Side-chain changes in a nanobody designed against a DUF309 protein

A histidine flanked by acidic and nonpolar side chains marked the site studied on the target, a DUF309 domain-containing protein from Bacillaceae. All structures and outcomes described here were computed, not measured, and real binding may differ.

Target sequence: MYPEEYIQYLVHFHADRDYFECHEVLEEYWKEADPRNKDSVWVGLILFAVSAYHHRRGNFKGAERTLRKSRSILDKVPLQLKELGISAREFTLLISGRLEGIAKGEPYSSPFIPLADHELASLCIRTAESLGLVWGSPSDLSDRMLIHRHSMRDRTDVILERKAAWDARNDTE

Starting nanobody sequence: QLQLVESGGGLVQAGGSMRLSCAASRNINGFIVGWHRQAPGKQRELVAKIYLYRTIYADSVKGRFTISRDNTKNTVYLQMNSLKVEDTAVYYCAAGPISGEWAYWGQGTQVTVSS

This is the structural model for those sequences.
Amino acid sequence: MYPEEYIQYLVHFHADRDYFECHEVLEEYWKEADPRNKDSVWVGLILFAVSAYHHRRGNFKGAERTLRKSRSILDKVPLQLKELGISAREFTLLISGRLEGIAKGEPYSSPFIPLADHELASLCIRTAESLGLVWGSPSDLSDRMLIHRHSMRDRTDVILERKAAWDARNDTE
Amino acid sequence: QLQLVESGGGLVQAGGSMRLSCAASRNINGFIVGWHRQAPGKQRELVAKIYLYRTIYADSVKGRFTISRDNTKNTVYLQMNSLKVEDTAVYYCAAGPISGEWAYWGQGTQVTVSS
Repeated sequence: MYPEEYIQYLVHFHADRDYFECHEVLEEYWKEADPRNKDSVWVGLILFAVSAYHHRRGNFKGAERTLRKSRSILDKVPLQLKELGISAREFTLLISGRLEGIAKGEPYSSPFIPLADHELASLCIRTAESLGLVWGSPSDLSDRMLIHRHSMRDRTDVILERKAAWDARNDTE
Repeated sequence: QLQLVESGGGLVQAGGSMRLSCAASRNINGFIVGWHRQAPGKQRELVAKIYLYRTIYADSVKGRFTISRDNTKNTVYLQMNSLKVEDTAVYYCAAGPISGEWAYWGQGTQVTVSS
């Protein structure tokens, strides 16, 4: 059985292209499962999604930097990729091709992580459909919240969190 | 483990409104949460479900019911408007992984719609 957070990552990565949520869900899992391992397979997958996020925003330098780090991690853990139902060989080829394209300034295209486990792929497809999503959909570039989510959302959440913390301190008198 | 406690049920006249609450014992951000109902002599049916910002409704309640969540209170709501006698049932809150199995259930709350 695959971790629930990995299923969420795959669905967000391929169905609604929410790379911010890909980062959030695996970061939470990584901090619980292997918190001190900066070279874990989870960090490699997070950075792959972060690279796609930057590339989609036109930040080629950020896209290249994060993808190179992703590659350096994932090249060291091909058995862990296989255990996650990923074709390590095909994923390596995908990453190398994307790095070459980013270096040449090629525009973003929505990637597909090569799933060798067909039952995992079927589960993810059915899961996406049950949520009203379509597996393999390209990024919706008109969705401003999706594209700029990290930068647009953070200030409101921080203000609310600071107010809640202030209220808790002042209510304990 | 995740515990779910429903509240807000009771008696309401047809055409009226009622809001159900489902309080969770911890953060529900990674769960799909749904409201189900079971009328006397009938099978339990999904009414509405929510995952993050995505909502899905049974055809029988579309336009009348709204599912929402408040992550700061770990609570999911079902706002029921334009209630009909046919909506009379025990309403259950359930949660589970996004792959669709409802692993956690509340005890249920009775909603009775009188004519």

Residues were numbered sequentially along each chain, without an antibody scheme. In the starting design, binder Y51 in CDR2 hydrogen-bonded to that histidine, H12, and to target Q8. Other CDR2 residues met target D16, E21, S130, L131 and L133, while CDR1 reached Q8 and CDR3 lay against E4, Q8 and T127. Each mutant was made from the running best, initially this design, and compared with it.

I98F in CDR3 was expected to weaken binding greatly. Binder I98 had rested against target Q8 and T127 while its backbone hydrogen-bonded to E4, but the mutant could not be placed reliably on the target. The aromatic ring may have been too bulky for that space, and isoleucine was kept.

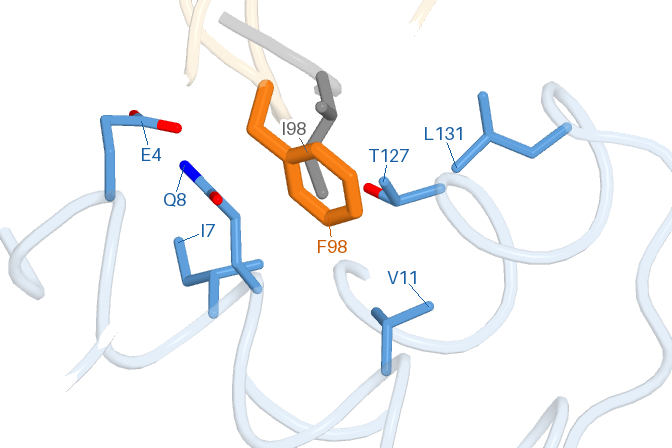
I98F is shown with the old side chain gray, the new one orange, and target residues including E4, Q8 and T127 blue. Here and below, any dashes link polar atoms that lie close in one sampled model; some don't hold up in repeat predictions, and the text doesn't count them.

In silico, the affinity of the CDR2 mutant R54K was on par with the running best. Like arginine, lysine formed a salt bridge with target D16 and leaned on L133, suggesting that either long, positive side chain could serve. Binder Y51 also gained packing against target Q8, but the change was not adopted.

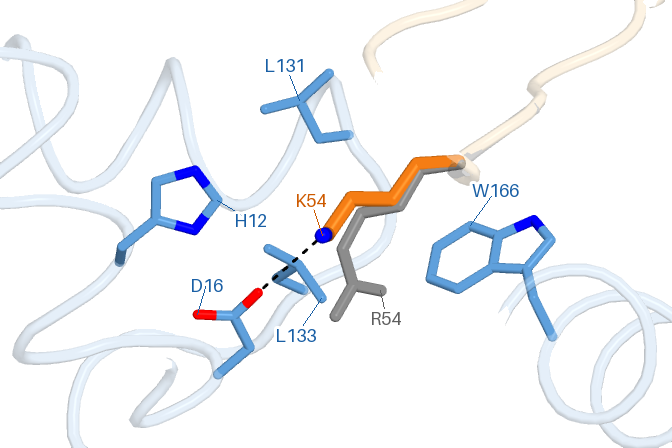
R54K is shown near target H12, D16 and L133, with the old binder laid onto the new pose.

Together, N29R in CDR1 and Y53R in CDR2 produced tighter predicted binding and were carried forward. Binder N29 had only grazed target E21, as Y53 had D16 and D18. R29 formed a salt bridge with E21, although both arginines came near the positive target R149. Added positive charge plausibly suited this mostly acidic patch, but neither change was tested alone.

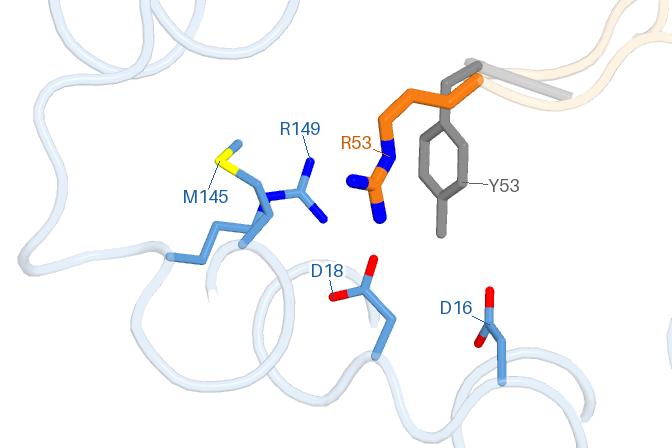
Y53R is shown with target D16, D18, M145 and R149.

With S99G in CDR3, the modelled association with the target seemed to deteriorate sharply. Binder S99 had hydrogen-bonded to target E4 and packed against I7 and L123, whereas glycine made only glancing contact. Losing the hydroxyl, loosening the loop or both could have been responsible, and serine stayed.

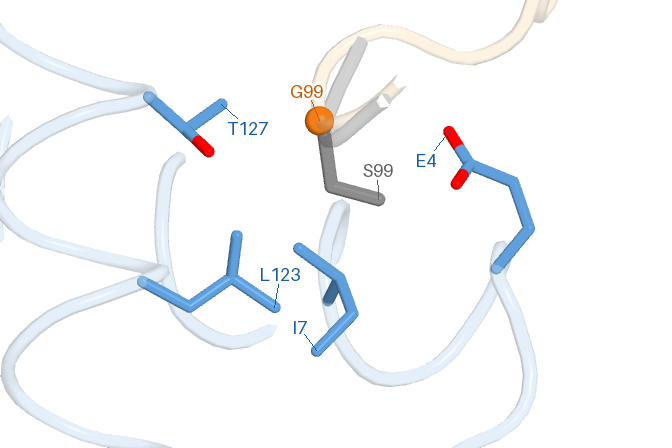
S99G is shown with target E4, I7, L123 and T127.

R29K was expected to leave binding about as it was, and was not adopted. Lysine lost the salt bridge to target E21 and merely brushed E21 and E24. That bridge therefore appeared dispensable, at least while binder position 29 remained positive.

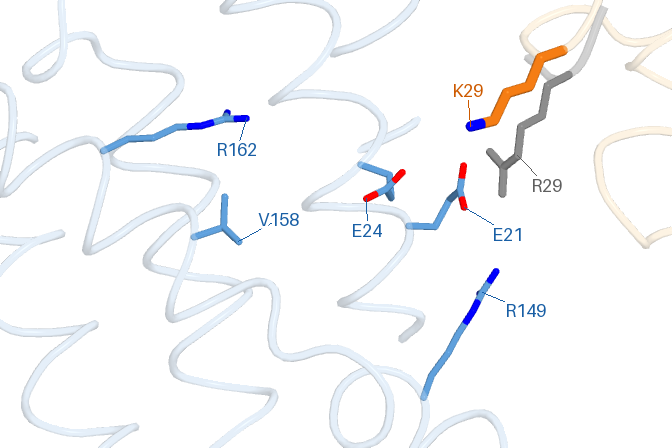
R29K is shown with target residues including E21, E24 and R149.

The computed affinity of the S99Y mutant declined relative to the running best. Tyrosine lay against target E4, I7 and L123, and binder I98 gained contact with target I7, but the hydrogen bond from position 99 to E4 disappeared. Extra packing apparently did not compensate for the fit of the small, polar serine, which was retained.

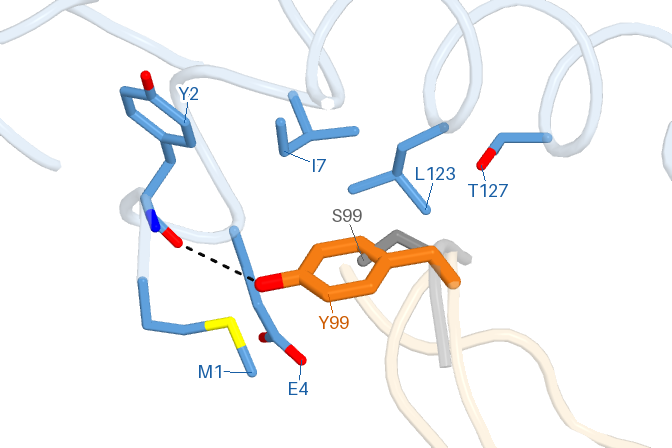
S99Y is shown with target residues including E4, I7 and L123.

Combining G30E in CDR1 with Y51R in CDR2 produced far weaker predicted binding, and both were dropped. The backbone of binder G30 had hydrogen-bonded to target Q8, while binder Y51 had bonded to Q8 and H12 and packed against H12 and L131. The mutant had no dependable binding arrangement. Loss of the ring or a new negative charge near acidic target residues might explain this, but the effects could not be separated.

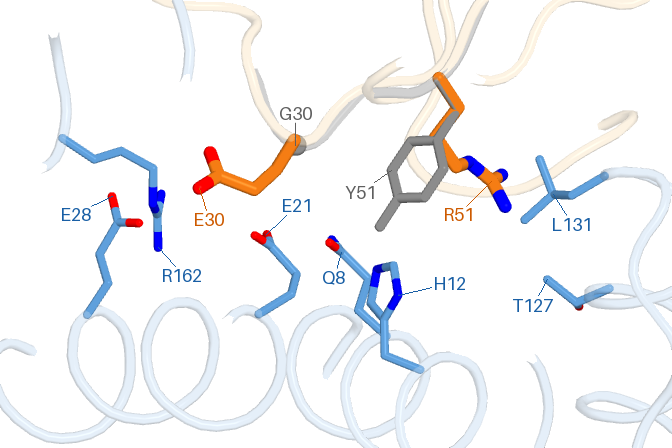
Y51R and G30E are shown near target Q8, H12, E21, E28 and L131, with the mutant laid onto the earlier design's pose.

With R54W, the modelled association seemed to hold. Tryptophan gave up the salt bridge to target D16 and lay against H12, D16 and L133, while binder R53 formed its own bridge to D16. These gains may have offset the loss, and the running best was unchanged.

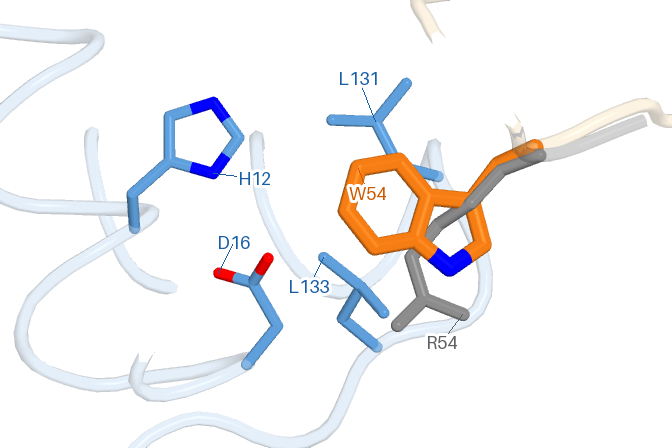
R54W is shown with target H12, D16, L131 and L133.

P97D in CDR3 was expected to weaken binding severely and was discarded. Binder P97 had sat against target E4, and no convincing complex emerged with aspartate. Repulsion between the carboxylates was a plausible cause.

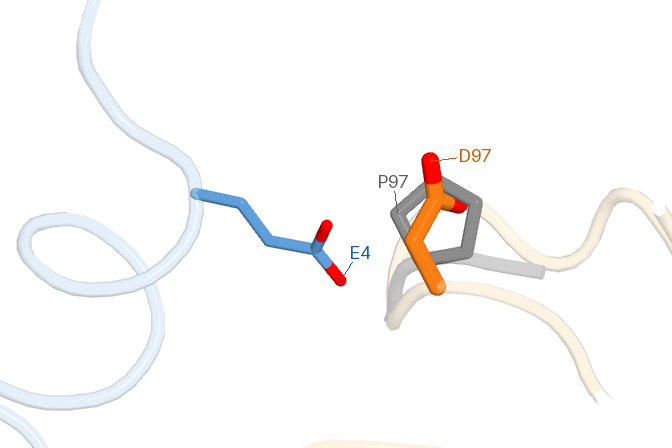
P97D is shown with target E4.

In silico, the affinity of the CDR2 mutant I56L fell below that of the running best. Binder I56 had packed against target L131, whereas leucine kept no consistent contact with the target. Since these side chains are equal in size, the position of the branch probably mattered, and isoleucine remained.

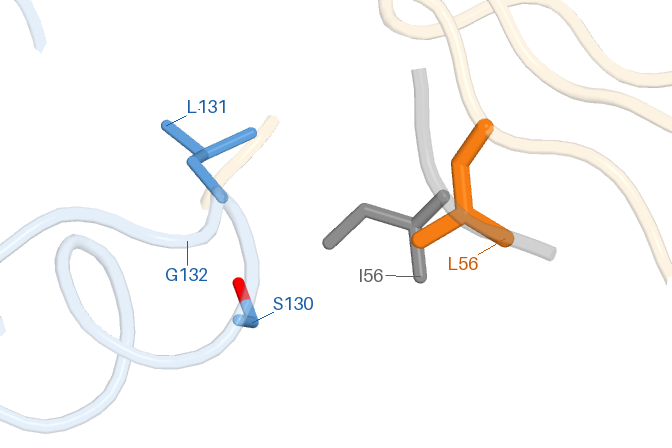
I56L is shown with target S130, L131 and G132.

R54E produced weaker predicted binding and was set aside. Glutamate still touched target L133, and binder I98 gained contact with target L131, but the salt bridge to D16 gave way to neighbouring negative charges. That reversal was the likely cost.

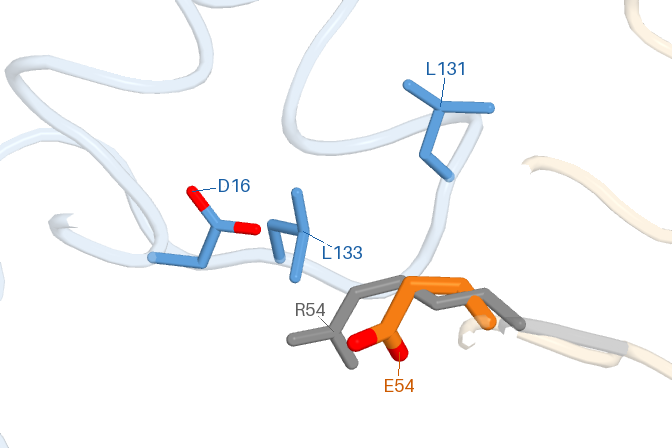
R54E is shown with target D16, L131 and L133.

With K49R in CDR2, the modelled association seemed to deteriorate, so lysine was kept. Either side chain hydrogen-bonded to the backbone of target S130, leaving no local explanation. Binder S99 lost its packing against target L123, possibly reflecting a small shift of the binder.

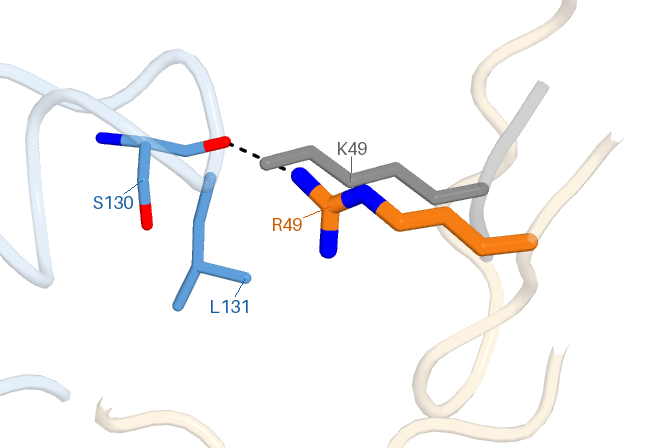
K49R is shown with target S130 and L131.

L52D in CDR2 was expected to leave binding essentially unchanged and was not carried forward. Leucine had rested on target E21; aspartate touched H12 and E21 but lay close to the negative charges of D16, D18 and E21. Binder R54 lost its salt bridge to target D16, while binder R29 gained packing and a salt bridge with target E24, perhaps balancing the penalty.

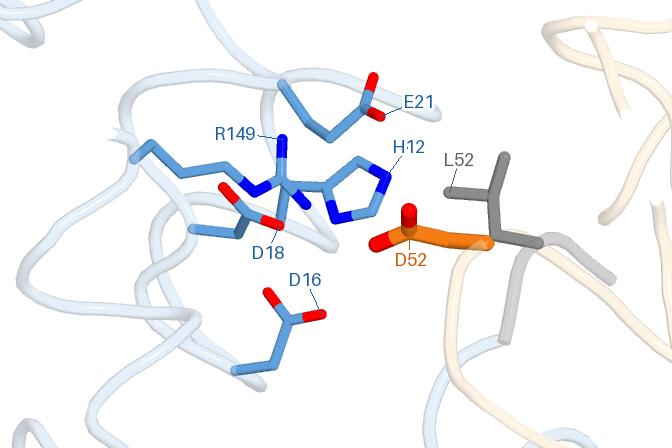
L52D is shown with target H12, D16, D18, E21 and R149.

The computed affinity of the G30R mutant improved over the running best, which it replaced. Arginine preserved the backbone hydrogen bond to target Q8, added salt bridges to E21 and E28, and lay against V25. Its charged tip and aliphatic stem apparently suited a surface that glycine could not reach.

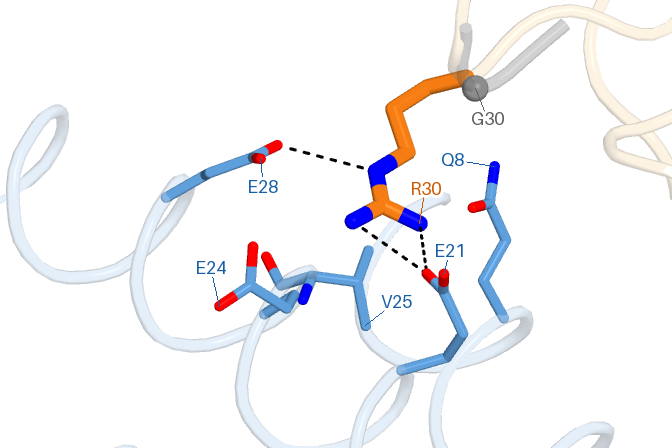
G30R is shown with target Q8, E21, E24, V25 and E28.

P97K produced largely unaltered predicted binding, and proline stayed. Lysine still packed against target E4, which suggested that charge, more than loss of proline, had been the problem in P97D. Binder S99, however, lost its hydrogen bond to target E4 and its packing against I7 and L123. Those contacts were thus not essential in every setting, and the contacts alone did not explain why.

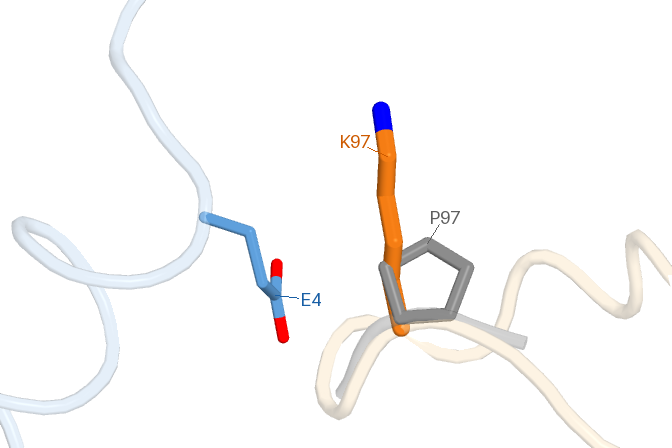
P97K is shown with target E4.

With R54Y, the modelled association seemed to improve, and this mutant became the running best. Tyrosine replaced the salt bridge to target D16 with a hydrogen bond and packed against D16 and L133, while binder R53 took up a bridge to D16. Tryptophan had brought similar packing and the same R53 bridge without a gain, so the tyrosine hydroxyl may have made the difference, although tryptophan was tested before G30R.

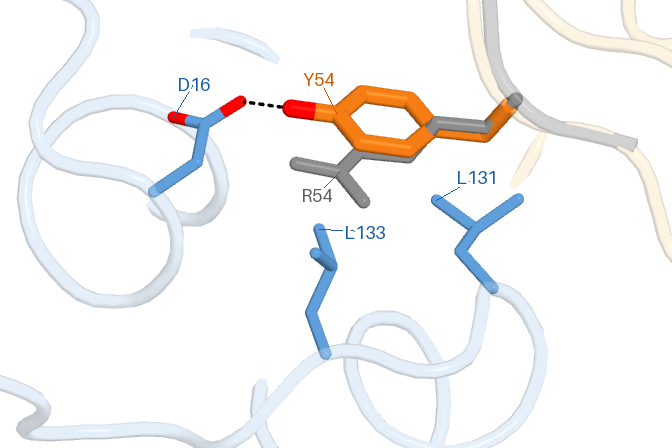
R54Y is shown with target D16, L131 and L133.

Y54F together with S99Y was expected to weaken binding, and neither was kept. Binder F54 still packed against target D16 and L133, and binder Y99 against target E4, I7 and L123, but the hydrogen bonds from these positions to D16 and E4 were gone. S99Y had already been unfavourable alone, so any cost of Y54F remained unresolved.

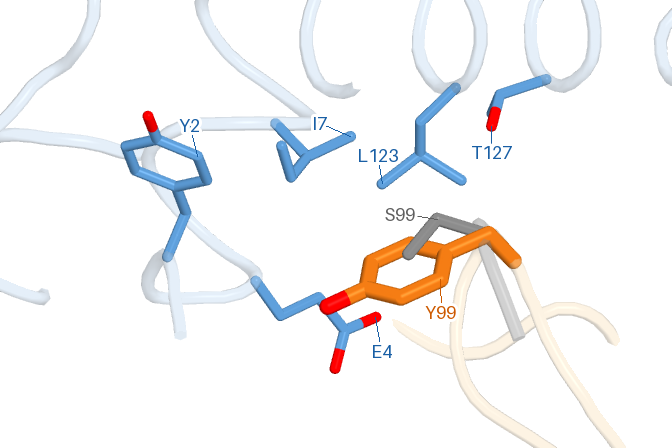
S99Y is shown with target Y2, E4, I7, L123 and T127.

The best design overall carried N29R, G30R, Y53R and R54Y. It was predicted to bind far better than the starting nanobody, and its interface was modelled with confidence.

Final sequence: QLQLVESGGGLVQAGGSMRLSCAASRNIRRFIVGWHRQAPGKQRELVAKIYLRYTIYADSVKGRFTISRDNTKNTVYLQMNSLKVEDTAVYYCAAGPISGEWAYWGQGTQVTVSS

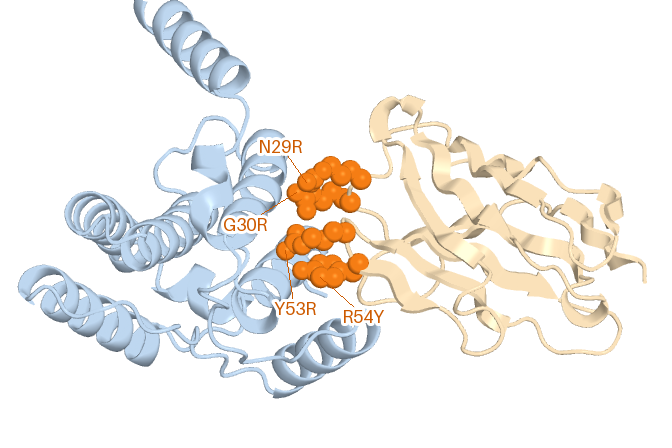
The whole final complex is shown with the target pale blue, the binder pale orange, and side chains that differ from the start as orange spheres.

Overall, the predictions favoured positive binder side chains facing the acidic target residues D16, D18, E21 and E28. Arginine at binder position 30 helped alone, and arginines at 29 and 53 helped as a pair, with R53 ultimately bridging target D16 and D18 and lysine serving about equally at 29. Tyrosine was preferred at binder position 54, where it combined a hydrogen bond to target D16 with packing on L133.

The rest of the favoured interface came from the starting binder: the ring and hydroxyl of Y51 at target Q8, H12 and L131, lysine at 49 reaching the target S130 backbone, branched isoleucines at 56 and 98, proline or lysine at 97, and a small, polar serine at 99. The predictions argued against acidic residues at binder positions 54 and 97, though aspartate was tolerated at 52, and against G30E combined with Y51R. They also disfavoured aromatic bulk at 98 or 99, glycine at 99, and even the conservative changes I56L and K49R.